# Side-chain swaps in a minibinder against ureidoglycolate hydrolase

The target was ureidoglycolate hydrolase from a Bacillota bacterium, possibly a single domain of the protein. Its binding site comprised an exposed β-strand edge, a largely hydrophobic sheet surface beside it, and a neighbouring helix and loops. Every structure and binding outcome described here was computed rather than measured.

Target sequence: MRVNPAEALGSLGKVYRMPGDIAGEVDAVKRAWAIGVFSGATGEDEVEVKIISVEDVEKTYEKLELHGSSPQIYAVLSGSVAVPAASELDDKVVEFYEVREGEAILVNAKVWHGGAVGIDVPAKVVVVLKKGTGEGDTKKMPLSSSVTFTKCGGGAIR

Starting binder sequence: SITISIRGPAEYADPLRRVVSSVAAYLASRDGDDDDDGEVEVEMSREDDDDDDDDMVVARLRRRSRDPANFILVVMQLIRLLRRYFSS

The two are predicted to dock like this:
Amino acid sequence: MRVNPAEALGSLGKVYRMPGDIAGEVDAVKRAWAIGVFSGATGEDEVEVKIISVEDVEKTYEKLELHGSSPQIYAVLSGSVAVPAASELDDKVVEFYEVREGEAILVNAKVWHGGAVGIDVPAKVVVVLKKGTGEGDTKKMPLSSSVTFTKCGGGAIR
Amino acid sequence: SITISIRGPAEYADPLRRVVSSVAAYLASRDGDDDDDGEVEVEMSREDDDDDDDDMVVARLRRRSRDPANFILVVMQLIRLLRRYFSS
Repeated sequence: MRVNPAEALGSLGKVYRMPGDIAGEVDAVKRAWAIGVFSGATGEDEVEVKIISVEDVEKTYEKLELHGSSPQIYAVLSGSVAVPAASELDDKVVEFYEVREGEAILVNAKVWHGGAVGIDVPAKVVVVLKKGTGEGDTKKMPLSSSVTFTKCGGGAIR
Repeated sequence: SITISIRGPAEYADPLRRVVSSVAAYLASRDGDDDDDGEVEVEMSREDDDDDDDDMVVARLRRRSRDPANFILVVMQLIRLLRRYFSS
């Protein structure tokens, strides 16, 4: 089984603890989110915040997405999820990253990623994206082979 | 102005309305502005997107502030309140 800890995102993104519990982390989150999602916001931008429920069932990814100038935030309200991400559109380099309850990740712009899937239990997730960018700045492209996340087995199956 | 669109499953319309109202009140108290901004618009709409079959609720929050840090505060407060609601 291979689901990487969120901290293993490395150059693909960042991981945060959600605010409300630790003052120092609130300051760090403010800076990271301002740089990531809201960079260049001038009062004309719209931020999209989606509240989704994700199932903890097998999920097969035939395509991944990329945004040219907007990062994507996944904040986990309850449960835990795996998020696929890759530096290039190749099924062999897709990795899954665990985001636990009370955590959030920011996946950088220009990083291939997919929708979250629940680990062992259903999850509630908030996804944040700069709305104007998403509509004109999203590429959806097929992987060379599909990648599947399986319940309790975890990791990429090619 | 700054617009935040919040989408969620229709079954969460009431908690979403409460959270958005709390965020709007938070923003009003922080800026000290009168009532010509900070309006909260809750709109229930059906989402026919390829990704999701469920009915969705959309809430929109609009403020006159042009400060990017206010976006961050809004999103952070939203997430904090949503987490409390869904954790209980």

In the 88-residue starting binder, strand 1 paired with the backbone of target V47, V49 and I51, while helix 2 lay against target residues including M18, W33, F38 and L77. Each variant was made from the best design so far, called the template, and compared with it. Residues belong to the binder unless marked as the target's.

## L16F

L16, in helix 1, only grazed target I51. With L16F, engagement with the target was predicted to be impaired, and the template was kept. The variant could not be placed reliably on the target. The bulkier aromatic ring may have disturbed packing within the binder.

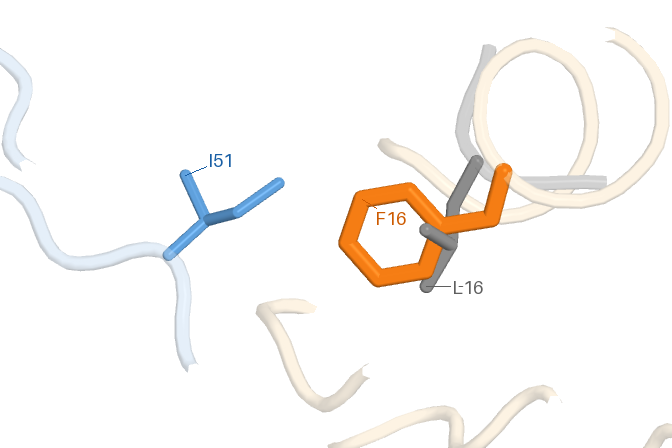
L16F beside target I51, with the old side chain gray, the new one orange and the target blue. Each close-up shows one of several predicted models, with close polar atoms joined by dashes; the text goes by what most predictions agree on, which may be fewer bonds.

## S1A+L82V

The N-terminal S1 lightly touched target G43 and E44, and L82 in helix 2 rested on target I51 and L77. Introduced together, S1A+L82V was a setback for predicted binding and was dropped. No dependable binding mode emerged. The shorter valine may have failed to reach the hydrophobic surface, although neither swap was tested alone.

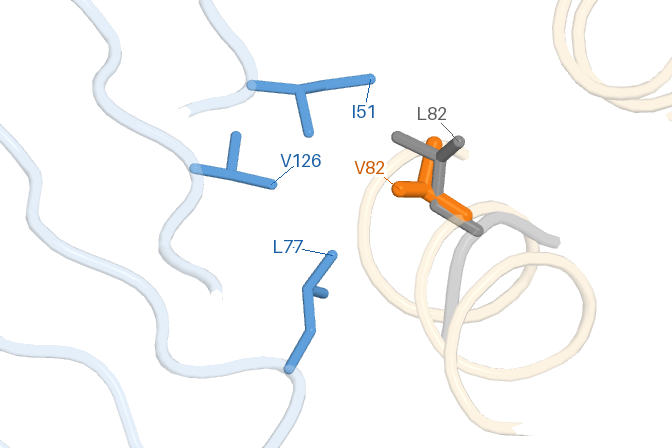
L82V with target I51, L77 and V126.

## F71L+L78M

In helix 2, F71 lay against target F38 and V47, and L78 against target V49. Relative to the template, computed binding deteriorated with F71L+L78M, which was discarded. The complex was too uncertain to assign new contacts. Either losing the ring or introducing a flexible methionine could have loosened the packing.

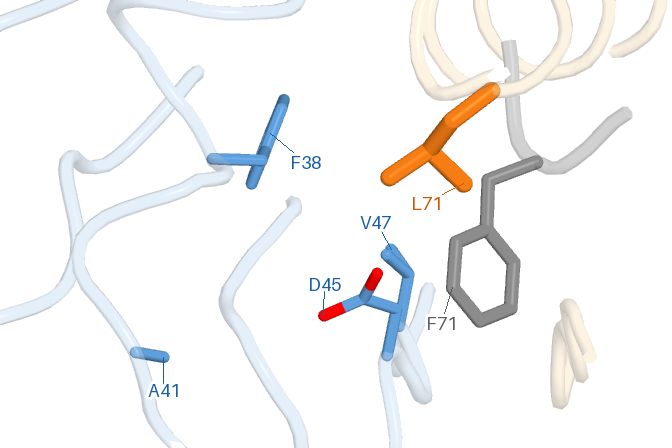
F71L with target F38, A41, D45 and V47.

## I2Y+R7I

In strand 1, I2 brushed target D45. R7 formed a salt bridge with target E48, leaned on target K50 and paired with the backbone of target V49 and I51. The modelled complex suggested that I2Y+R7I tightened binding, and it became the template.

Y2 still only brushed target D45, while I7 kept the backbone bonds and packed against target E48 and K50. L78 lost its contact with target V49. The salt bridge was thus dispensable here, perhaps because β-branched isoleucine favours a strand, though the gain could have come from either swap.

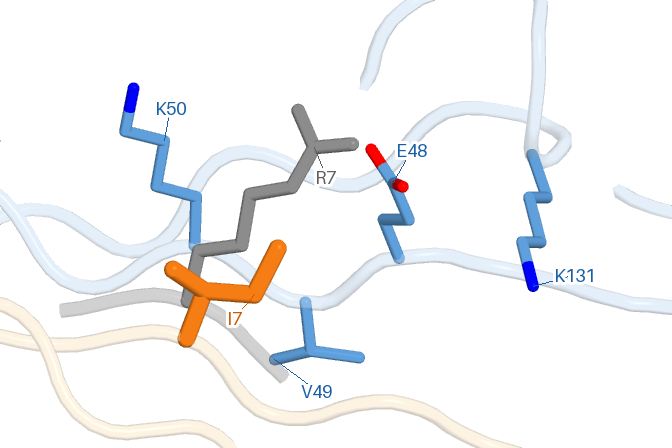
R7I with target E48, V49, K50 and K131.

## I72D

I72, early in helix 2, sat against target W33, A34 and F38. Once the binder took on I72D, its predicted engagement was enhanced, and the swap was carried forward. D72 hydrogen-bonded to the backbone of target G36, V37 and F38, and P68 gained contact with target S39. This target loop probably offered a cluster of amide NH groups, which a carboxylate can satisfy and a hydrocarbon cannot.

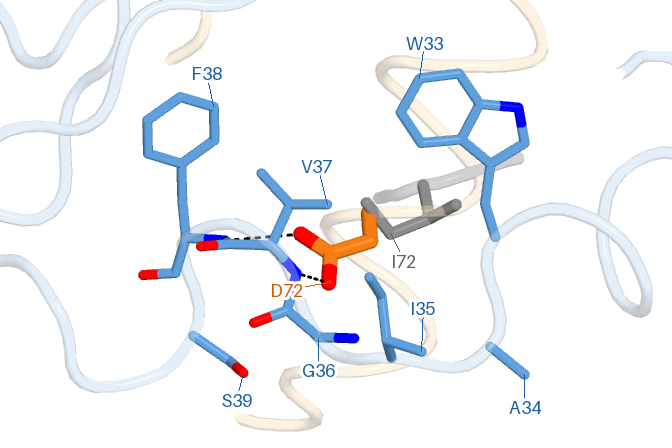
I72D with the target segment from W33 to S39.

## P68A+R84D

In helix 2, P68 touched target S39, whereas R84 had no lasting target contact. P68A+R84D was a roughly neutral change for predicted binding and was not adopted. Neither new residue held on to the target, and a backbone hydrogen bond between F86 and target S78 disappeared. The lost contacts presumably contributed little.

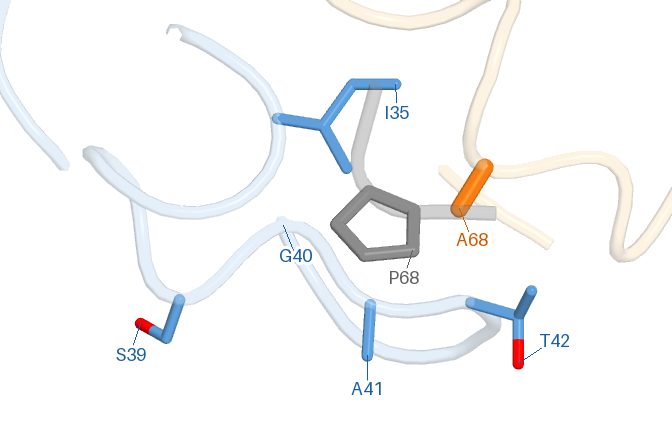
P68A with target I35 and S39 to T42.

## R30Y

R30, in helix 1, lay near the similarly charged target K30. Computed binding remained about the same with R30Y, so the template stood. Y30 found no stable partner, and P68 lost contact with target S39. Any repulsion that the swap relieved was probably weak, as is common between solvent-exposed charges.

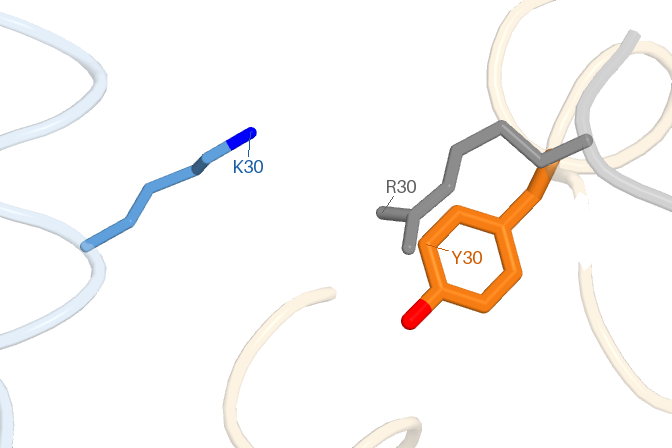
R30Y with target K30.

## M76I+S87L

M76 in helix 2 packed against target V29 and W33, and S87 in the C-terminal loop skimmed target L77, S78 and E101. The model suggested that M76I+S87L left binding essentially unchanged, and the pair was set aside.

I76 added contacts with target P19 and K30, and L87 settled onto the residues that serine had skimmed. However, hydrogen bonds from D72 to target F38 and from F86 to target S78 were lost, as was P68's contact with target S39. Gains and losses may have cancelled.

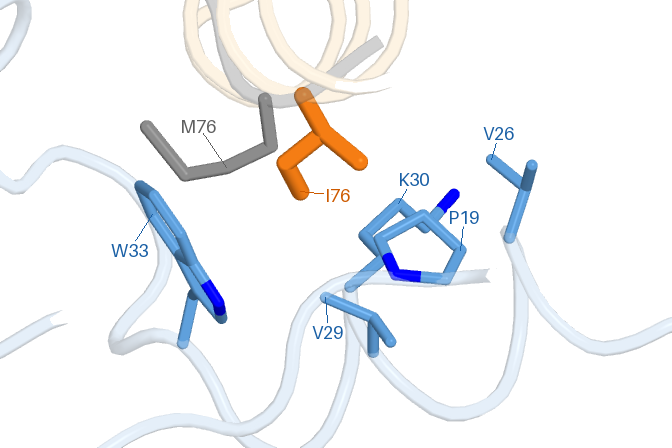
M76I with target P19, V26, V29, K30 and W33.

## R80Y

R80, in helix 2, made no persistent target contact in this template. With R80Y, engagement was predicted to be roughly preserved, and the template was retained. Y80 reached target P19, while F86 lost its bond to target S78. Covering this proline apparently offered little net benefit.

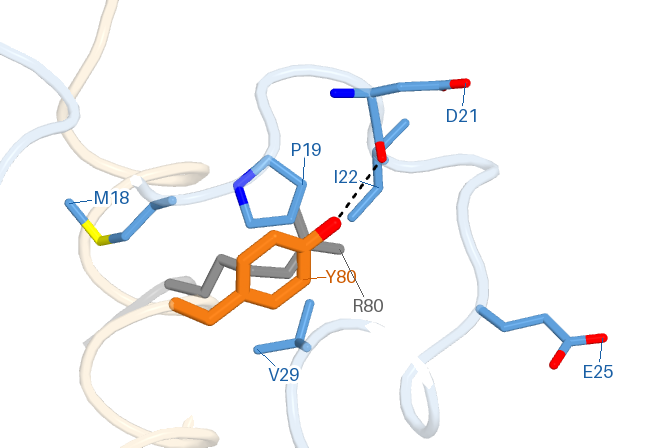
R80Y with target residues including M18, P19, D21 and I22.

## Y2N+I4V+R30T+R84H

In strand 1, Y2 now rested on target D45 and I4 on target V47. R30 remained near target K30, and R84 had no steady partner. Taken together, Y2N+I4V+R30T+R84H was about neutral for modelled binding and was not kept.

N2 only grazed target G43, V4 target V47 and V49, and H84 target D21, while T30 made no lasting contact. T3 lost a backbone bond to target D45, but S1 gained one to target G43, and P68 and F71 reached target A41. The interface seemed to have redistributed its contacts.

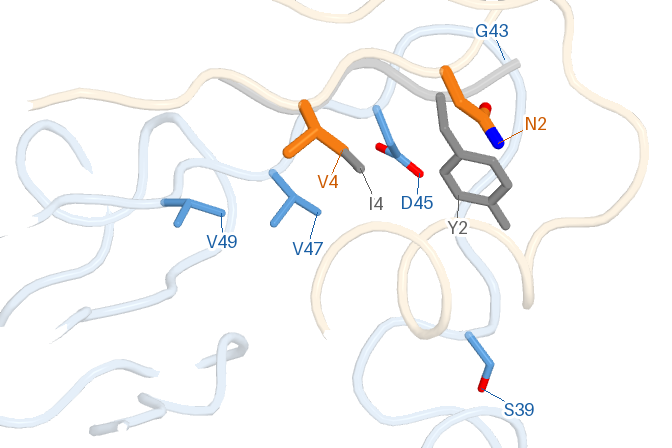
I4V and Y2N with target S39, G43, D45, V47 and V49.

## S5T+R83F

S5 in strand 1 paired with the backbone of target V47 and V49, hydrogen-bonded to target E46 and touched target E48. R83 in helix 2 lay on target L77 and G102. Predicted binding improved with S5T+R83F, which became the template.

T5 kept only the backbone bonds, whereas F83 spread across target M18, A75, V76, L77 and G102. Among other shifts, S1 paired with target D45 and V75 met target V47, while I4 and L82 lost packing. An aromatic ring plausibly suited this mostly nonpolar patch better than arginine did, but threonine's preference for strands may also have helped.

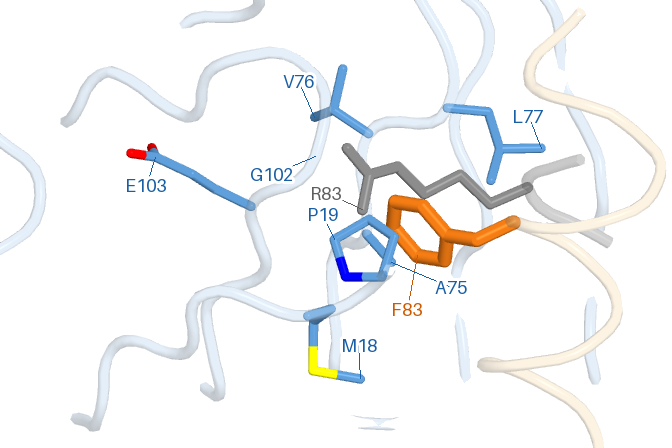
R83F with target residues including M18, A75, V76, L77 and G102.

## L16N

L16 in helix 1 still made only marginal contact with target I51. Modelling suggested that L16N loosened binding severely, and it was rejected. No reliable complex was obtained. Since both phenylalanine and asparagine fared worse, leucine probably supported the binder's own core, where size and hydrophobicity would both matter.

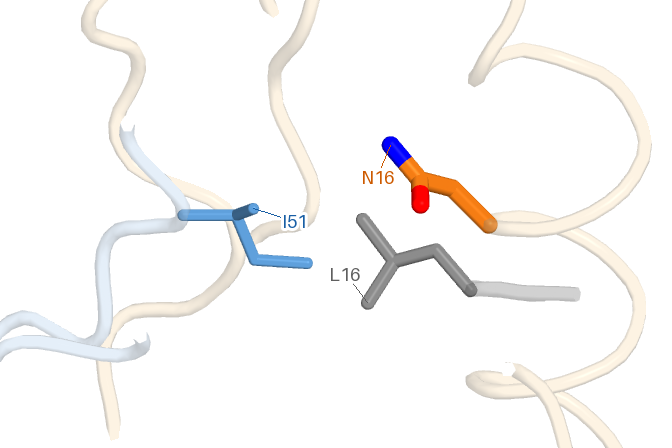
L16N with target I51.

## S1W

The terminal S1 formed backbone hydrogen bonds with target G43 and D45. When the binder took on S1W, its predicted engagement was impaired, so serine stayed. W1 lost both bonds and merely brushed target D45, although T5 gained a bond to target E46. The large indole may have kept the terminus from lying along the target strand.

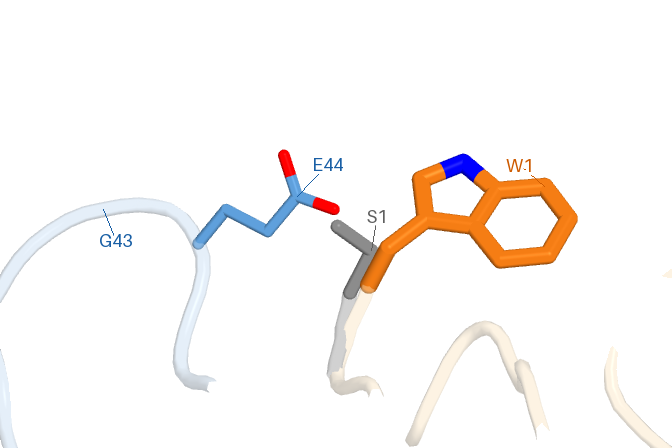
S1W with target G43 and E44.

## D72I

D72 in helix 2 nestled against target A34 to F38, bonding to the backbone of target G36 to S39 and to that serine's side chain. The reversion D72I was a setback for computed binding, and aspartate was retained. I72 touched only target W33, and V75 lost contact with target F38. This supported the inference that the loop's hydrogen bonds underlay the earlier gain.

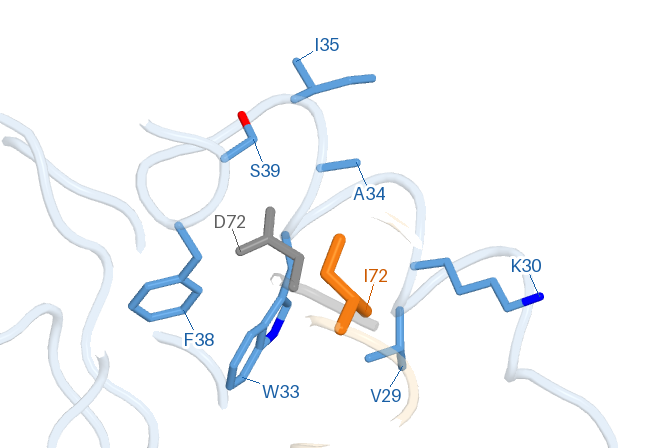
D72I with target residues including W33, A34, F38 and S39.

## P9A+D48K

P9 in strand 1 grazed target I51, and D48 in strand 2 had no stable target contact. Relative to the template, predicted binding improved with P9A+D48K, and both swaps were carried forward. Neither position changed its contacts, although M76 gained packing against target K30 and R30 was no longer near the like-charged target R31. The contacts did not clearly explain the gain, which might reflect backbone freedom or overall charge.

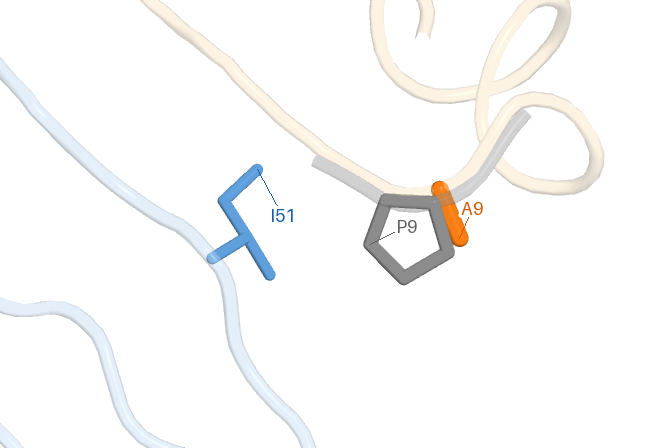
P9A with target I51.

## D72T

D72 again bonded to the target loop from G36 to S39 and touched target A34. The modelled complex suggested that D72T loosened binding, and the template was unchanged. T72 kept only the contact with target A34. Polarity alone appeared insufficient, probably because a short, neutral hydroxyl cannot engage several amides as a carboxylate can.

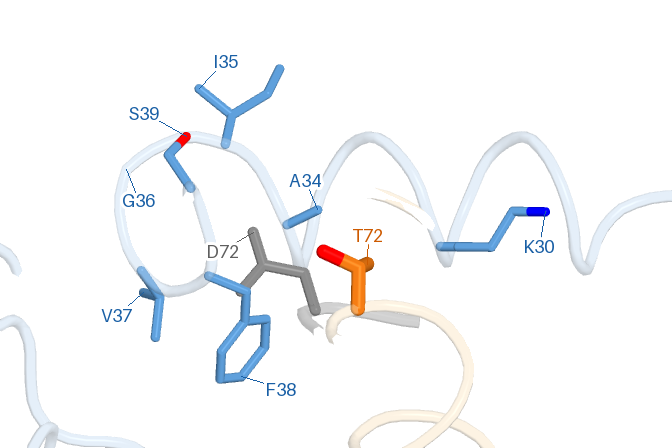
D72T with target K30 and A34 to S39.

## F71L+L73E+R80N+F86L

Along helix 2, F71 contacted target F38, S39 and D45 to V47; L73, target R31; R80, target P19; and F86, target I51 and L77. With F71L+L73E+R80N+F86L, engagement was predicted to be enhanced, and all four swaps were adopted.

L71 kept its partners except target E46, and N80 stayed on target P19. E73 lay against target R31, possibly adding charge attraction. L86 retained target I51 and formed a backbone hydrogen bond with target K124. Elsewhere, P68 bonded to target S39 and I79 reached target I73, while I6 left target I51. No single swap could be credited. The tolerance of L71 suggested that the setback with F71L+L78M arose from L78M or from the different template.

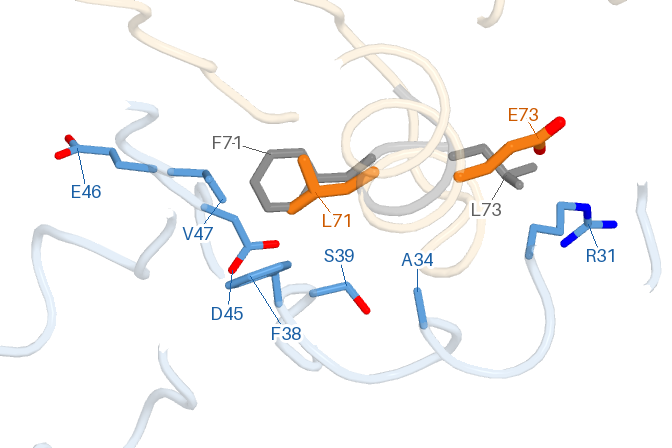
F71L and L73E with target R31, A34, F38, S39 and D45 to V47.

## The resulting design and the target's preferences

This last variant was the best overall. It was predicted to bind far better than the start, through a confidently modelled interface, and carried I2Y+S5T+R7I+P9A+D48K+F71L+I72D+L73E+R80N+R83F+F86L.

Final binder sequence: SYTITIIGAAEYADPLRRVVSSVAAYLASRDGDDDDDGEVEVEMSREKDDDDDDDMVVARLRRRSRDPANLDEVVMQLINLLFRYLSS

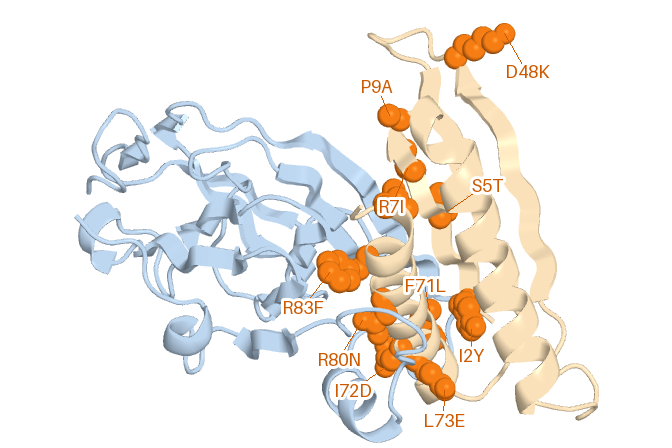
The final complex, with the target pale blue, the binder pale orange and side chains that differ from the start as orange spheres.

The predictions favoured a binder that extended the target's sheet, with positions 1, 3, 5 and 7 pairing along the backbone of target D45 to I51. A small residue suited position 1, and β-branched threonine or isoleucine suited the others.

On helix 2, the clearest preference was for aspartate at 72, facing the backbone of target G36 to F38. Hydrophobic side chains at 71, 75, 76, 78, 79, 82, 83 and 86 covered the adjoining surface, with phenylalanine at 83 against target M18 and L77. That ring and the glutamate at 73 were favoured only in combination with other swaps, while changes at 30, 68 and 84 made little apparent difference.

The predictions argued against isoleucine or threonine at 72, tryptophan at 1 and, less certainly, methionine at 78 or valine at 82. They also favoured keeping leucine at 16 over a bulkier or polar residue, despite its slight contact with the target.